Interviewer: The target is a metal-binding protein from Gammaproteobacteria: MESVHGHNVLNLVKEQESALTRDALLVAISEQFGDTARYHTCSARDLTAEELIDQFVEKGKLVEAEGSIQYKGCNCHCH

The starting binder is a nanobody, numbered sequentially rather than by an antibody scheme: QVQLQESGGGLVQAGGSLRLSCAASGNISSILRTGWYRQAPGKERELVASIFVLNITTYADSVKGRFTISRDNAKNTVYLQMNSLKPEDTAVYYCAASTLAFLAREAGREELYDYWGQGTQVTVSS

The two are predicted to dock like this:
Amino acid sequence: MESVHGHNVLNLVKEQESALTRDALLVAISEQFGDTARYHTCSARDLTAEELIDQFVEKGKLVEAEGSIQYKGCNCHCH
Amino acid sequence: QVQLQESGGGLVQAGGSLRLSCAASGNISSILRTGWYRQAPGKERELVASIFVLNITTYADSVKGRFTISRDNAKNTVYLQMNSLKPEDTAVYYCAASTLAFLAREAGREELYDYWGQGTQVTVSS
Repeated sequence: MESVHGHNVLNLVKEQESALTRDALLVAISEQFGDTARYHTCSARDLTAEELIDQFVEKGKLVEAEGSIQYKGCNCHCH
Repeated sequence: QVQLQESGGGLVQAGGSLRLSCAASGNISSILRTGWYRQAPGKERELVASIFVLNITTYADSVKGRFTISRDNAKNTVYLQMNSLKPEDTAVYYCAASTLAFLAREAGREELYDYWGQGTQVTVSS
């Protein structure tokens, strides 16, 4: 079972021109990668989609405000 | 709150093409999924295609490879490009929009769509 790198999720959000609710984003992630997918970043493994989003918000790669999530940026090269 | 207006229907010979348009107006920022449904005489209305956030698309098996759904955000319009049309594609085509987030396997559930257009007739002659 292959883990999905979190950059794949960031790229999807980056391509979205408007903000998404957390619920809409989670549904879209599940549709793209499957209900049972696991995620990883350079610093974390075995994450759910919700945990991945939480980490991206905590690290400032996504901004969550007033029920909406927007892409802010990624400075991670995963190298 | 949201108004949907279909256009582009008409009469076409088998093997021909049509492009349907669904123009949305009003409070459109809350729309998460737009779908095309069709209803042939004497049949139940069925989902043909839908487009969700992140350009995630779904298609009925009967139209895969022939129909393409797309979106132009600048015009608030969703299109259905219909190629290789068959007499069996003859129906009234409806645009529908939902403000709910759900997986593609639920996209055929009409009760999840809050807004509906009035429909446009597509007739494919043999």

Where do they meet?

Designer: On a largely helical surface. The binder's CDR2 lies against target residues including Q16, L20 and A28, while CDR3 reaches V27, E31 and D35. All structures and binding effects here are computed, not measured.

Interviewer: Take F52I with V53Y in the binder's CDR2. F52 rests on the target's V27 and A28, and V53 on L20.

Designer: Predicted affinity is far lower, and no reliable pose emerges. Removing one ring and adding another next door may spoil the hydrophobic fit.

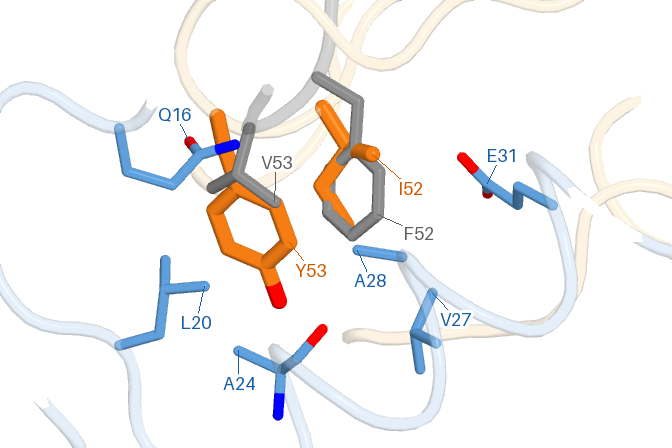
F52I and V53Y near target L20, V27 and A28, with old side chains gray, new ones orange and target residues blue. Dashes in these pictures mark polar contacts in a single prediction; the discussion ignores those that don't recur across predictions.

Interviewer: What about L54K, A104S and R105F? L54 touches L12, Q16, L20 and A28, the backbones of L54 and A104 bond to Q16 and E31 respectively, and R105 pairs with D35.

Designer: This mutant comes out ahead in the prediction and becomes the best design so far. K54 holds on to Q16, S104 adds a hydrogen bond to E31, and binder N55 gains one to Q16, while F105 finds no stable partner. The added bonds may help, but no substitution is isolated.

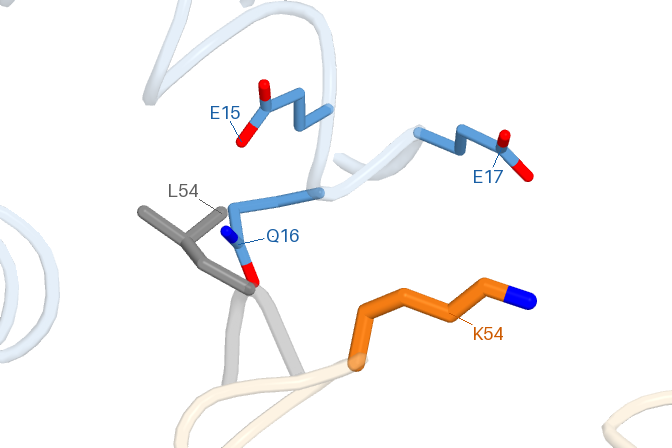
L54K near target E15, Q16 and E17, with the old binder laid onto the new pose.

Interviewer: And L103N, where the CDR3 leucine lies against S30 and E31?

Designer: It is predicted to be deleterious. Asparagine keeps only E31, and N55 loses its bond to Q16. Leucine's larger nonpolar surface probably covers this helix better.

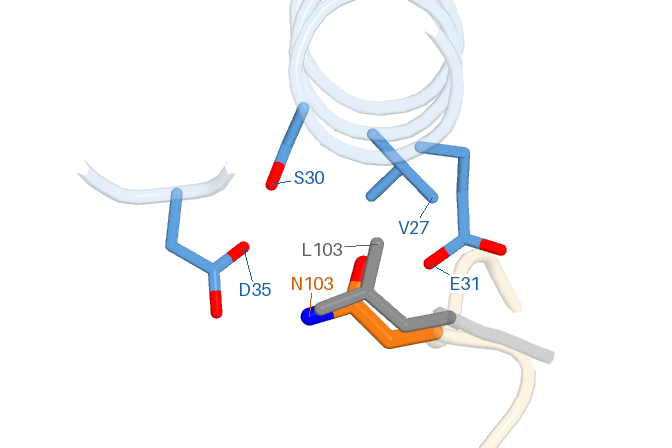
L103N near target V27, S30 and E31.

Interviewer: How does V53L fare? The valine now touches Q16 and L20.

Designer: Predicted affinity is higher, so it is carried forward. Leucine has the same partners, and its extra reach may fit them more snugly.

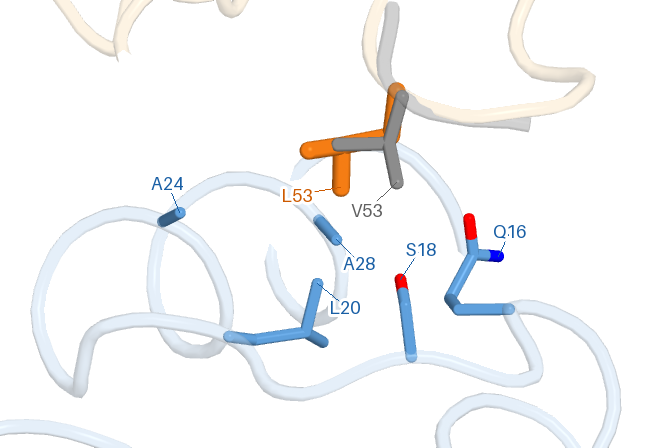
V53L near target Q16 and L20.

Interviewer: Consider I56Q and F105R. I56 sits against A28 and E31, and F105 has no lasting contact.

Designer: The pair is superior by the score, making this the best design so far. Q56 keeps both contacts and hydrogen-bonds to the A28 backbone, while R105 restores the salt bridge with D35. Either could contribute. K54 also pairs with E17 in this model, and L103 touches V27.

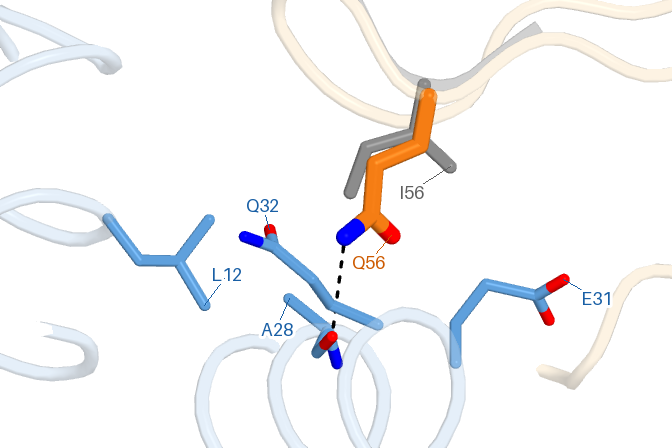
I56Q near target A28, E31 and Q32.

Interviewer: What happens with K54L and L103G? The lysine engages Q16 and E17, and the leucine spans V27, S30 and E31.

Designer: The mutant falls far behind in the prediction. L54 keeps Q16 but cannot form the salt bridge, and glycine only grazes V27 and E31. Both losses plausibly matter.

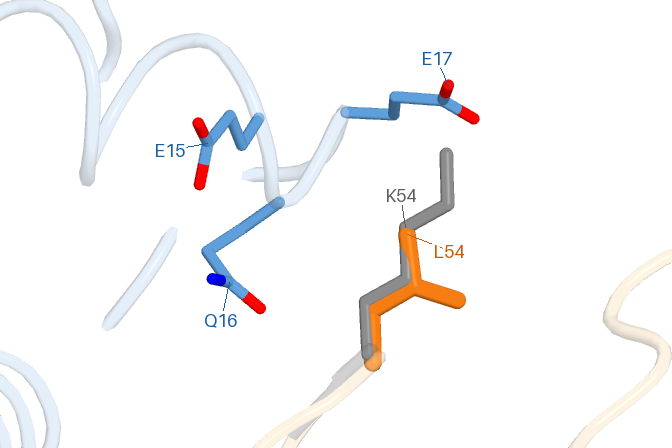
K54L near target Q16 and E17.

Interviewer: Suppose L53N, N55K and L103Y come together. L53 contacts Q16 and L20, N55 only brushes E15 and Q16, and L103 covers its three partners.

Designer: They are predicted to be strongly deleterious, and the binder's placement is uncertain. Replacing two leucines with more polar residues may disrupt packing.

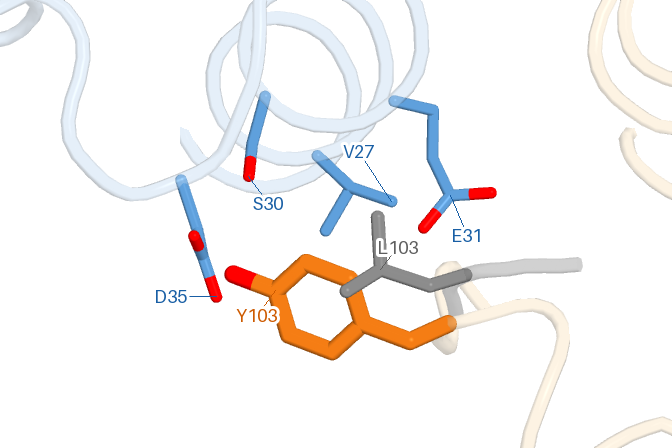
L103Y near target V27, S30 and E31.

Interviewer: And Q56N with S104N? Q56 bonds to the A28 backbone, and S104 to E31.

Designer: That is inferior by the score. N104 keeps the bonds to E31, but N56 loses A28 and scarcely reaches E31. Being one carbon shorter than glutamine may be the problem.

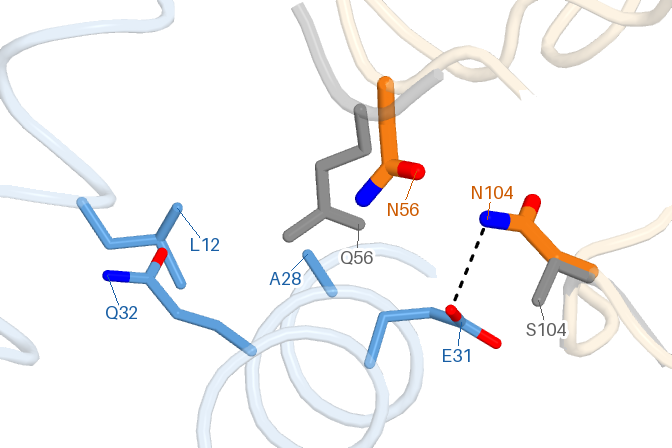
Q56N and S104N near target A28 and E31.

Interviewer: What of L53E and L103V, replacing the leucines on L20 and V27?

Designer: Predicted affinity is much lower, with no trustworthy pose. A charge beside L20 could be costly, and valine may be too short.

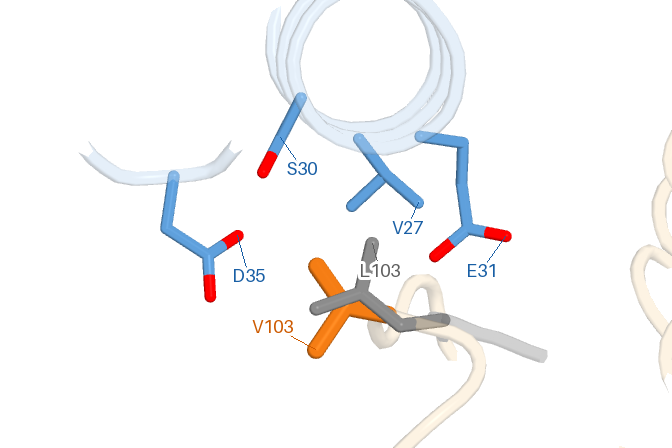
L103V near target V27, S30 and E31.

Interviewer: How about F52W and L103F? F52 covers V27 and A28, and L103 shares V27.

Designer: They come out far behind in the prediction. Both keep their partners, and W52 adds a hydrogen bond to E31, but K54 loses its salt bridge and Q56 loses A28. The larger rings may shift CDR2.

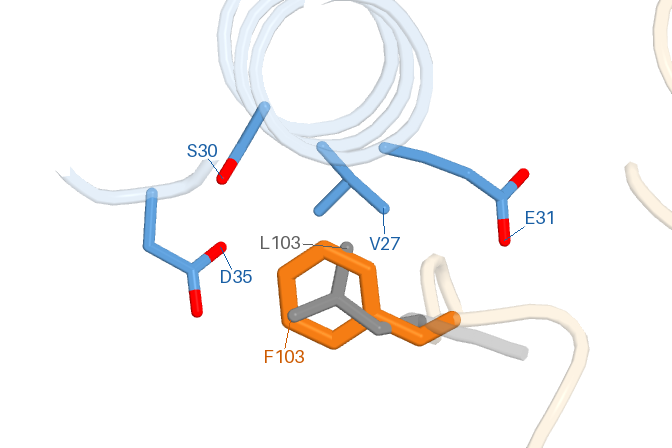
L103F near target V27, S30 and E31.

Interviewer: Take L53I, Q56I and L103Y, at the residues touching L20, A28 and V27 respectively.

Designer: The score ranks this mutant far inferior. I53 and Y103 retain their partners, while I56 loses E31 and the bond to A28. That may contribute, but isoleucine served at 56 earlier, so the contacts leave the size of the drop unexplained.

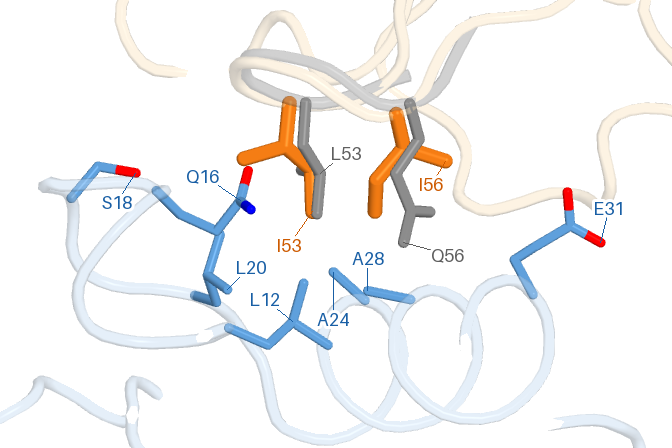
L53I and Q56I near target Q16, L20 and A28.

Interviewer: What about L53V, K54R and F102Y? L53 and K54 contact Q16, L20 and E17 between them, and F102 just skims V27.

Designer: Predicted affinity is sharply lower, and the pose is unreliable. Valine already ranked below leucine at 53, but the other substitutions cannot be judged separately.

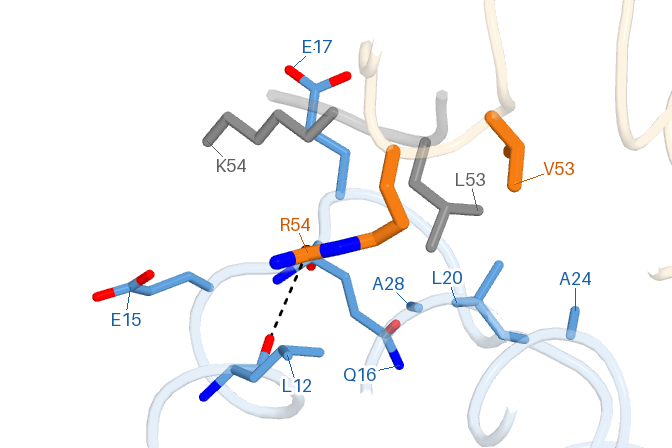
L53V and K54R near target Q16, E17 and L20.

Interviewer: And K54T with F102L, changing the partner of E17 and the ring at the edge of V27?

Designer: The combination is predicted to be highly deleterious, without a dependable pose. Threonine cannot form the salt bridge, and F102 might help shape its loop.

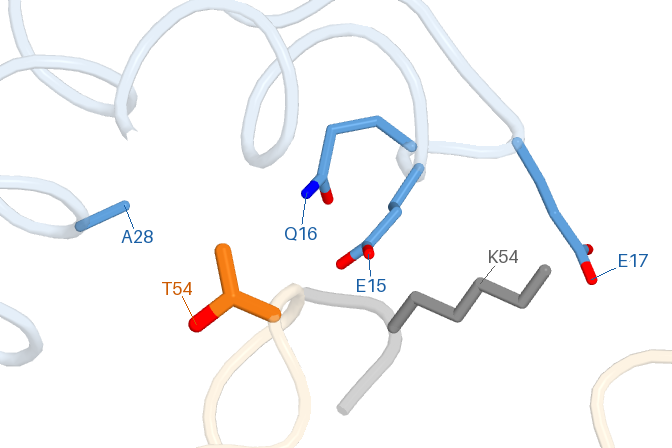
K54T near target Q16 and E17.

Interviewer: Consider L53I and S104R. L53 meets Q16 and L20, and S104 hydrogen-bonds to E31.

Designer: This mutant lands far behind in the prediction. Yet I53 keeps both partners and R104 forms a salt bridge with E31, so the contacts do not explain it. Isoleucine's branching or arginine's bulk may fit poorly.

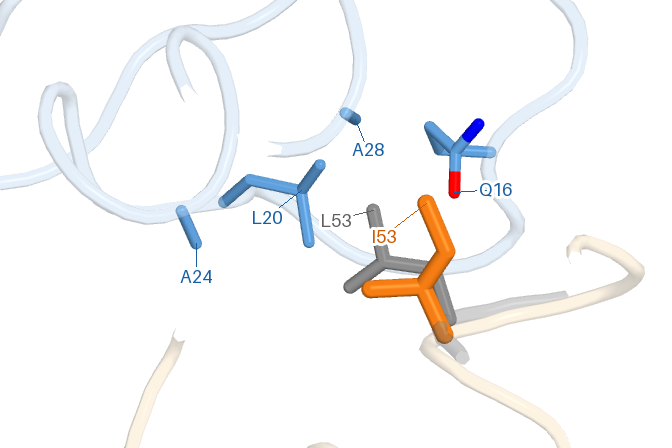
L53I near target Q16 and L20.

Interviewer: What does L53S do alone, at that contact with Q16 and L20?

Designer: Predicted affinity is far lower, and the binder has no convincing placement. This isolates position 53 and suggests it needs more nonpolar surface than serine offers.

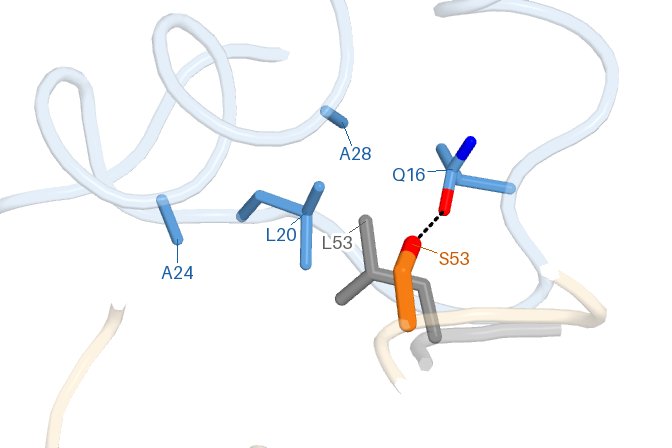
L53S near target Q16 and L20.

Interviewer: And L53M, K54L and F102A, where the old residues touch L20, E17 and, faintly, V27?

Designer: That is greatly inferior by the score, again with an uncertain pose. Losing the lysine's charge or the ring could matter, so methionine cannot be singled out.

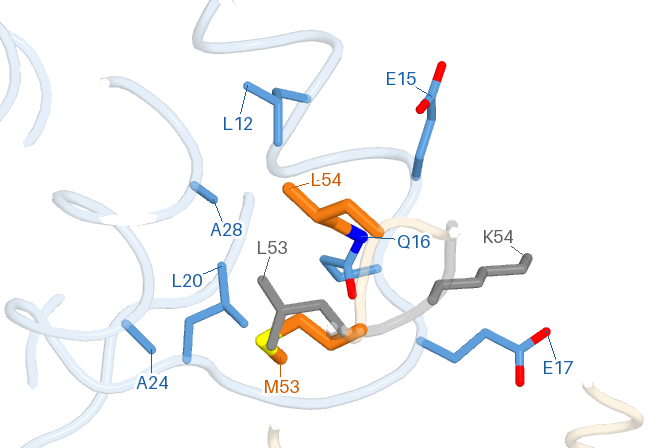
L53M and K54L near target Q16, E17 and L20.

Interviewer: Which design is best overall?

Designer: The one carrying V53L, L54K, I56Q and A104S, with R105 restored. Its modelled interface is confident, and its predicted affinity is far higher than at the start.

Its sequence is: QVQLQESGGGLVQAGGSLRLSCAASGNISSILRTGWYRQAPGKERELVASIFLKNQTTYADSVKGRFTISRDNAKNTVYLQMNSLKPEDTAVYYCAASTLAFLSREAGREELYDYWGQGTQVTVSS

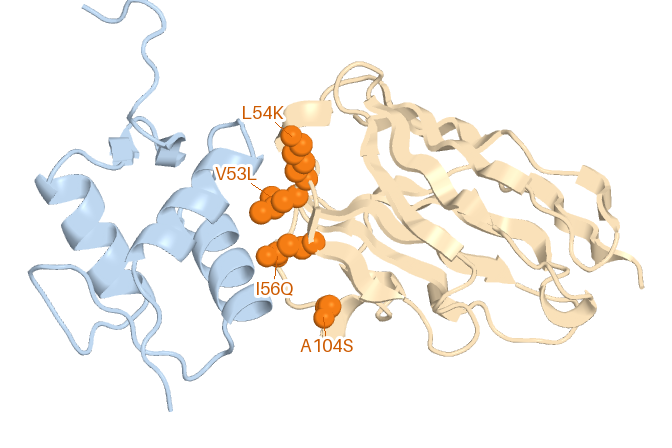
The final complex, target pale blue and binder pale orange, with side chains that differ from the start as orange spheres.

Interviewer: What does this target want from a binder?

Designer: The predictions favor a closely fitted hydrophobic center: binder F52 on target V27 and A28, L53 on Q16 and L20, and L103 across V27, S30 and E31, supported by L32 and A101 on A24. Around it they favor polar residues with suitable reach: K54 for Q16 and E17, Q56 for the A28 backbone, S104 for E31 and R105 for D35, though these gains came in combinations.

They argue against small polar residues at 53 and 103. Larger rings at 52 or 103, a shorter amide at 56 and changes at 102 also look risky, but appeared only alongside other substitutions. An added hydrogen bond or salt bridge is not enough by itself to raise predicted affinity.